# Questions and answers on a two-helix minibinder for ubiquinone biosynthesis O-methyltransferase

The target is ubiquinone biosynthesis O-methyltransferase, from Archaea.

Target sequence: MRSPIYWSGWAYRAAMHAVHGKSLGRRYAHITGFISKGDRVLDVGCGTGTLQSHLKGNEYLGIDLNEDFIRYAKGKKRNVEVRDALKFRNYGDYDVCVMMDFLHHINPKHGGFVKRVLSQVKKKVIICEPFEVPGRHSLAKKFINFIDDDGMNHSGEWMEKGELIRFYEGLHPARIDEISQAVIAVIETKNNGNGGGHNGHRRAPETDSLKT

Starting binder sequence: LEVPEINVDDDTTLDELKEQFHAVLDVYFDAIEELDELDDEEADERTEEELEVLEIMVEAQREVSAREAAEAAA

The two are predicted to dock like this:
């Protein structure tokens, strides 16, 4: 049995995408401008994995909880998995982590989550979040209220623009840019493969199965 | 935008309904990925069409969920 979160989640994202779709190409172009050839990329909340199609052959993994998004993305031969980002532990394997339209789904855990990822990812975290604009979303909000009338699945609330920028500033980003009704922050980590003691004592393989 | 038919009558099996739903999802996601190639006027018109298709998809999802719940209760 599919949960109400499952079908409401994709419908909400699809409705927001339909309202803002013409700006998505500009957001992808901006984000990929901060990703170097040869970077390993983790896409958190990847949706249909469209970011991979804008990369230049980078190693890529997209993770999302929505099985319908992942089914579609795998049909496009994108490298994606059904995974809970809050439980994912291999952030240190990646040079760049992208969080596009993701954090507002995990409030109030979003701040702690981002800080944990920053402590592991080798080079940078790129966050792209929409912000609420009075009046512009009235049609989309009416439609979302129609699809969410069961009260069983709550889409995350978008932050107001000022609140979002204050959240980004607390992360000490290298830059913040506004692109077509979204704000994008790039936060550099400088973990460079030494971050978090990778390889340090991982050679003790017989101890991992005994943990409780 | 060519949208596959969804048939929700009593003769449609749950598996057939799910297959029809996935076919509509594929068309919808393909359309979303094409938006970058449209001018602003075409994009606005396509957005309205996509919202109409999304409503159909939501109703189909509700029918699938209702039938799954009914089958689990039996």

Every structure and every binding outcome described here is computed; none has been measured.

## Position 18 and the far end of helix 1

What happens when the binder's helix 1 takes the mutation Lys18 to Ile?

The candidate is predicted to bind worse than the starting design, which remains the incumbent. Lys18 has no steady contact with the target, and Ile18 cannot be placed reliably, so the contacts leave the result unexplained.

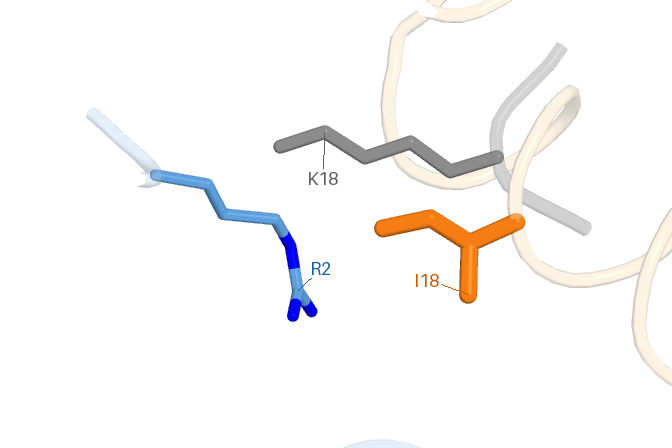
Lys18 to Ile, laid onto the earlier design's pose, with the old side chain gray, the new one orange and the target's Arg2 blue. Each close-up shows one of several predicted models, with close polar atoms joined by dashes; only those that persist from model to model count as bonds in the text.

What if Asp9 to Gly, in the loop before helix 1, is combined with Asp36 to Pro, near that helix's end?

This pair is predicted to bind better, and it becomes the incumbent. The contacts don't show why. Asp36 gives up a side-chain hydrogen bond to the backbone of the target's Gly25, and Pro36 finds no steady replacement. Position 9 touches nothing before or after. The two mutations came together, so neither can claim the gain.

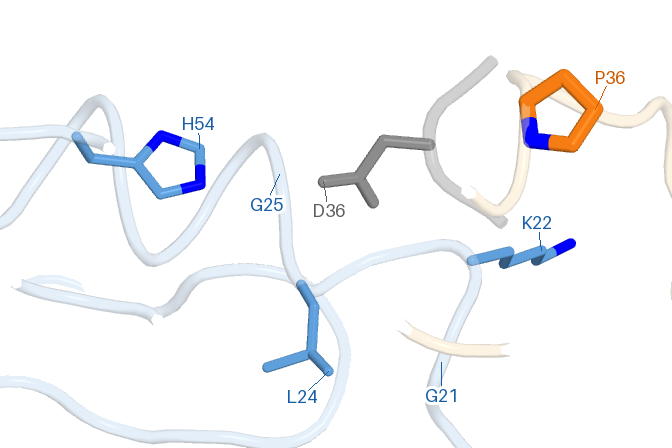
Asp36 to Pro, with the target's Gly21, Lys22, Leu24, Gly25 and His54.

## The Arg71 side and the tryptophan side

Can the incumbent accept His22 to Lys in helix 1 together with Gln61 to Gly in helix 2?

The pair is expected to hurt binding badly, and the incumbent stays. His22 packs against the target's Arg71, while Gln61 packs on Trp7 and Trp10 and hydrogen-bonds to Trp10. Neither new residue has a dependable pose. Lys22 may suffer from bringing a positive charge close to Arg71, which is also positive, but the pair hides each mutation's share.

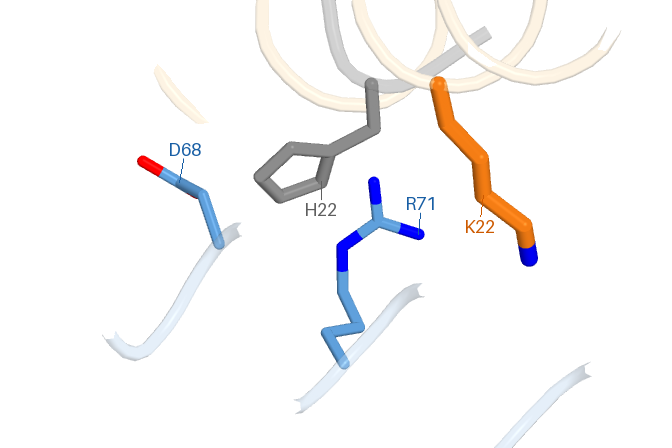
His22 to Lys, laid onto the earlier design's pose, with the target's Asp68 and Arg71.

How does helix 1 fare with Asp26 to Val and Phe29 to Leu?

It is predicted to bind worse, so the incumbent is kept. Asp26 forms a salt bridge with the target's Arg71, and Phe29 packs on Thr48, Phe69 and Tyr72. The replacements cannot be placed with confidence. A likely factor is that valine has no charge to pair with Arg71, though the loss cannot be divided between the two.

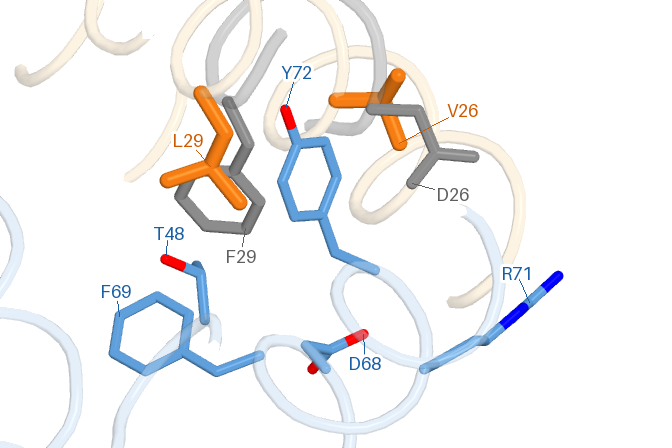
Asp26 to Val and Phe29 to Leu, with the target's Thr48, Asp68, Phe69, Arg71 and Tyr72.

And helix 2, with Glu59 to Ala and Gln61 to Leu?

This combination is predicted to be severely damaging, and the incumbent holds. Glu59 packs on the target's Phe146; Gln61 packs on Trp7 and Trp10 and hydrogen-bonds to Trp10. With no trustworthy pose for Ala59 or Leu61, the contacts cannot say which mutation does the harm, or how.

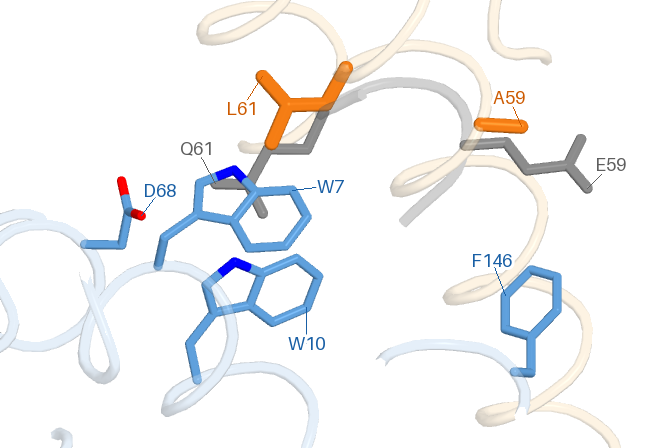
Glu59 to Ala and Gln61 to Leu, laid onto the earlier design's pose, with the target's Trp7, Trp10, Asp68 and Phe146.

## From Asp68 across to Ala18

What does Leu25 to Gln do in the middle of helix 1?

It is predicted to be advantageous, and the candidate becomes the incumbent. Leu25 packs on the target's Trp10 and Asp68. Gln25 still packs on Asp68, and now hydrogen-bonds to both Asp68 and Arg71. A polar side chain probably suits these charged neighbors better than a greasy one. Here a single mutation accounts for the change.

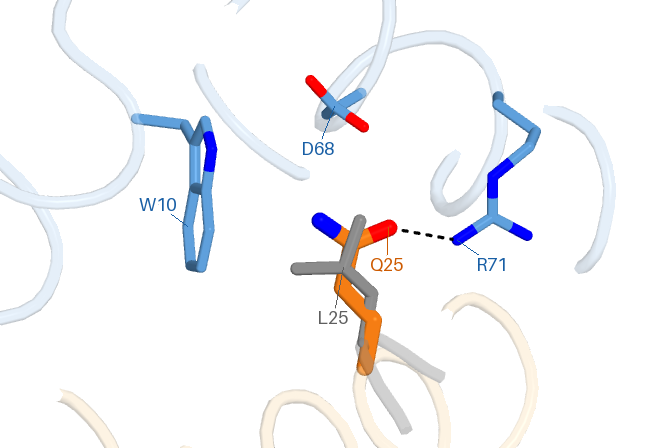
Leu25 to Gln, with the target's Trp10, Asp68 and Arg71.

Does reversing a charge in helix 2, Glu45 to Arg, matter?

Hardly: binding is predicted to be about the same, and the incumbent stays. Neither side chain makes a steady contact with the target, which fits a position that contributes little directly.

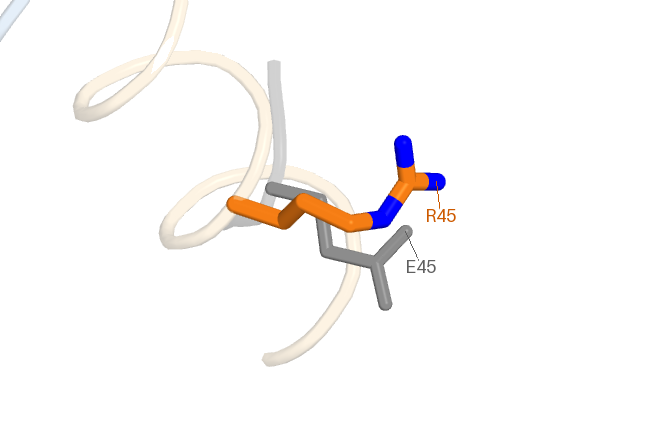
Glu45 to Arg, with no target residue close enough to be drawn.

What if helix 2 becomes greasier, with Thr47 to Ile and Glu50 to Leu?

The pair is predicted to bind better and is carried forward as the incumbent. Thr47 packs on the target's Ala18 and hydrogen-bonds to that residue's backbone and to Arg136. Ile47 gives up both hydrogen bonds but packs on Ala18 and Val19. Leu50 packs on Ala18, as Glu50 did. Hydrophobic side chains plausibly suit this nonpolar patch, though the credit is shared.

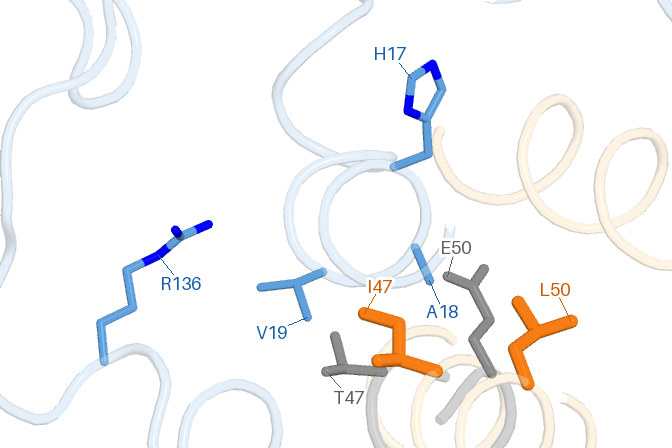
Thr47 to Ile and Glu50 to Leu, with the target's His17, Ala18, Val19 and Arg136.

## Leu139, Ala14 and the tryptophans

Is the charge of Glu48 in helix 2 important, given the mutation Glu48 to Arg?

Apparently not. The change is predicted to be tolerated, with no clear gain, so the incumbent remains. Both side chains pack on the target's Leu139, a neutral residue that may care little about the sign of the charge.

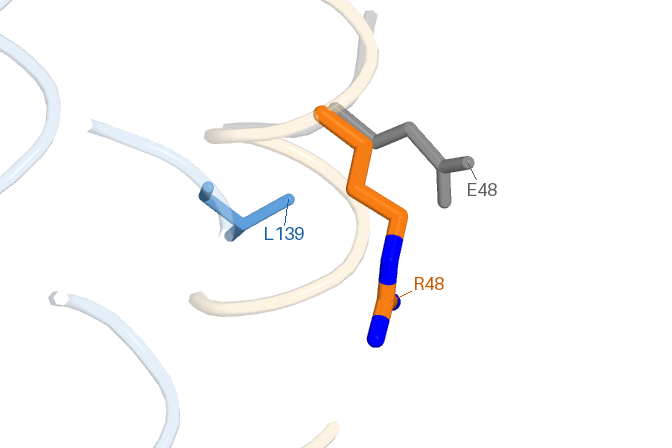
Glu48 to Arg, with the target's Leu139.

Can helix 1 take Tyr28 to His and Leu35 to Ala?

The candidate is predicted to bind worse, leaving the incumbent in place. Tyr28 packs on the target's Ala14 and hydrogen-bonds to its backbone; His28 packs on Ala14 and Trp10 without that bond. Leu35 packs on Gly21, whereas Ala35 only grazes His17, perhaps because it is too small. The whole pose also shifts, so the blame stays shared.

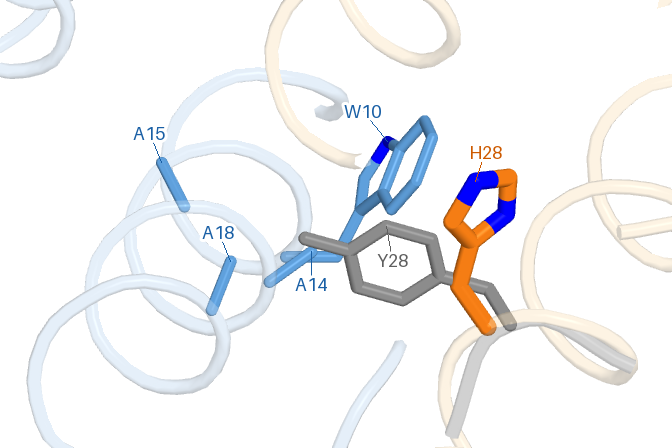
Tyr28 to His, with the target's Trp10, Ala14, Ala15 and Ala18.

Would reshaped hydrophobics in helix 2, Leu51 to Ile and Val58 to Ile, improve the fit?

Binding is expected to stay about level, and the incumbent is unchanged. Ile51 keeps Leu51's packing on the target's Ala15 and Leu139 and adds Phe143. Ile58 keeps Phe146 and Ile147 and adds Ala11 and Phe143. The contacts don't explain why this extra packing brings no predicted gain.

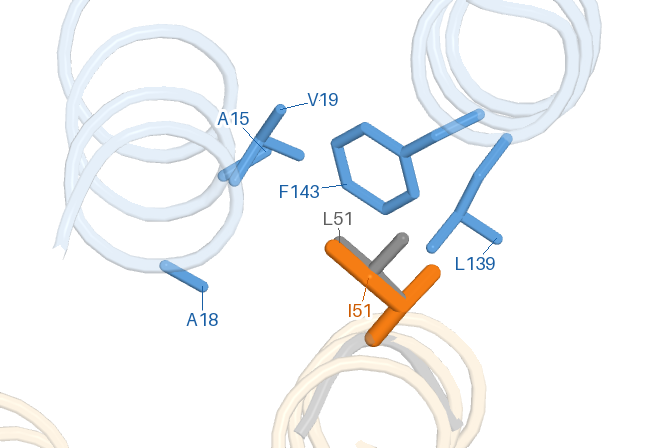
Leu51 to Ile, with the target's Ala15, Ala18, Val19, Leu139 and Phe143.

What if two mutations seen earlier, Lys18 to Ile and Gln61 to Leu, now appear together?

This time the candidate is predicted to bind better, and it becomes the incumbent. Lys18 packs on the target's Tyr6, while Ile18 packs on Trp7. Gln61 and Leu61 both pack on Trp7. Two hydrophobic side chains may suit that aromatic ring in this background. Ile18 alone lost in the starting design, and Leu61 lost alongside Ala59, so context matters.

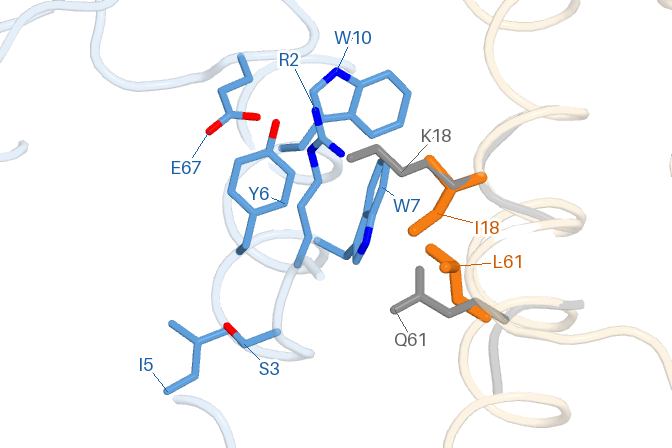
Lys18 to Ile and Gln61 to Leu, with the target's Arg2, Ser3, Ile5, Tyr6, Trp7, Trp10 and Glu67.

## Arg136, His17 and Ala14 again

How do Asp44 to Tyr and Ile47 to Met affect helix 2?

They are predicted to be highly damaging together, and the incumbent stays. Asp44 has a salt bridge with the target's Arg136; Tyr44 packs on Lys22 instead. Ile47 packs on Ala18 and Val19, but Met47 holds no steady contact. Losing a negative charge opposite Arg136 may contribute, although the pose shifts as well.

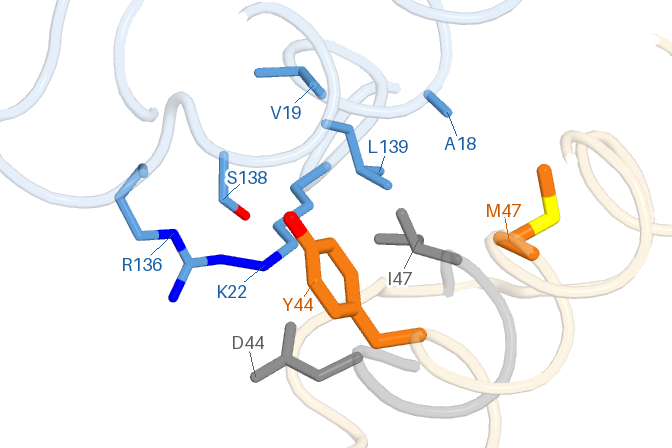
Asp44 to Tyr and Ile47 to Met, with the target's Ala18, Val19, Lys22, Arg136, Ser138 and Leu139.

Does trimming helix 1, with Asp15 to Ala and Ile32 to Val, change much?

No real change is predicted, and the incumbent is retained. Position 15 has no steady contact either way. Val32, only slightly smaller than Ile32, still packs on the target's His17 and Ala18.

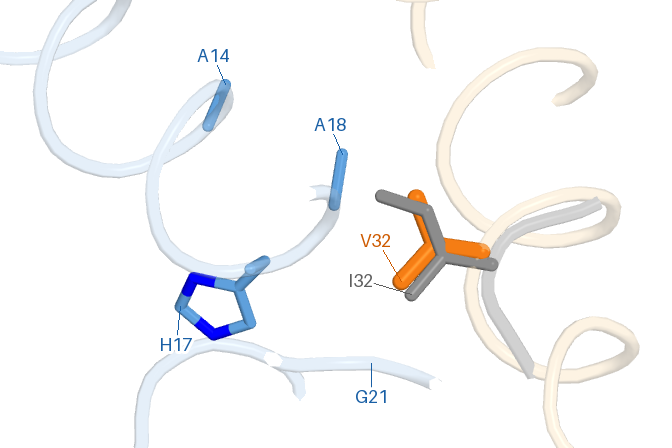
Ile32 to Val, with the target's Ala14, His17, Ala18 and Gly21.

What comes of Tyr28 to Glu in helix 1 with Leu54 to Phe in helix 2?

The pair is expected to hurt, so the incumbent survives. Phe54 keeps all of Leu54's packing, on the target's Trp10, Ala14, Ala15 and Phe143. Glu28, however, loses Tyr28's packing on Ala14 and its hydrogen bond to that residue's backbone, merely grazing Trp10. A charged side chain probably suits this spot poorly, but the mutations are not separated.

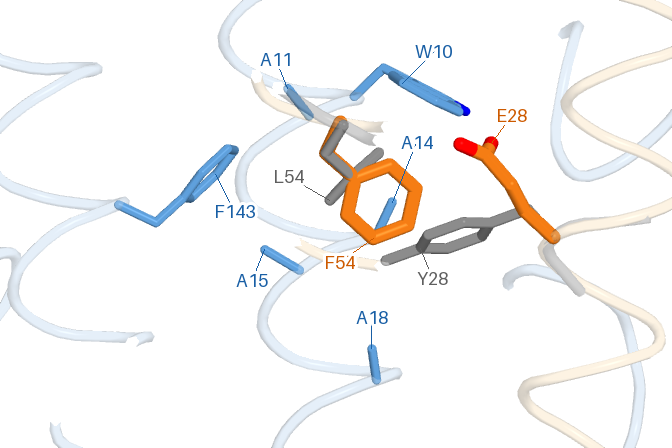
Tyr28 to Glu and Leu54 to Phe, with the target's Trp10, Ala11, Ala14, Ala15, Ala18 and Phe143.

## The whole interface

Which design is best overall? It is the one that gained Ile18 and Leu61, and it also carries Gly9, Gln25, Pro36, Ile47 and Leu50. It is predicted to bind far better than the starting design.

Final binder sequence: LEVPEINVGDDTTLDELIEQFHAVQDVYFDAIEELPELDDEEADERIEELLEVLEIMVEALREVSAREAAEAAA

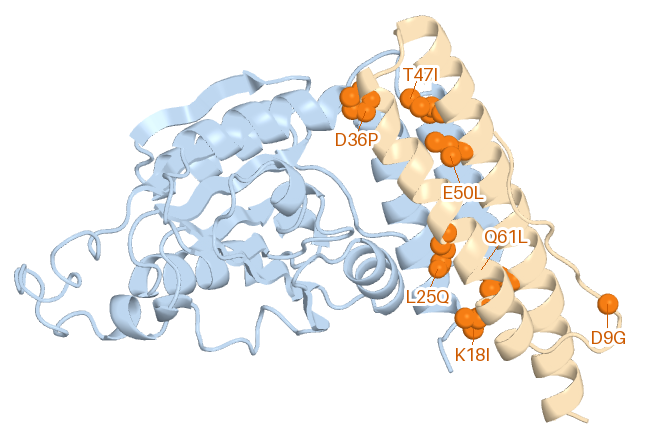
The whole final complex, with the target pale blue, the binder pale orange and the side chains that differ from the start as orange spheres.

What does this target want from a binder? The predictions favor a polar edge and a greasy center. Near the target's Asp68 and Arg71, glutamine at position 25 has the clearest support, because it was tested alone. Keeping Asp26 opposite Arg71 and Asp44 opposite Arg136 also looks sensible, though both were changed only in pairs. Asp30 with Lys76 and Glu33 with Arg78 form further modelled salt bridges that remain untested.

Against Ala18 and Val19, the predictions favor isoleucine at 47 and leucine at 50, with methionine at 47 a doubtful choice. Around Trp7, isoleucine at 18 and leucine at 61 are favored together, in the later background only. Tyrosine at 28 is worth keeping beside Ala14: histidine and glutamate both appeared in losing pairs. Position 32 accepts valine or isoleucine, and 51 and 58 also seem flexible among similar hydrophobics. Charge at 45 and 48 appears to matter little.

What is best avoided? The predictions advise against lysine at 22 near Arg71, and against removing the charge at 26 or 44, with the caution that paired mutations leave each one's share uncertain.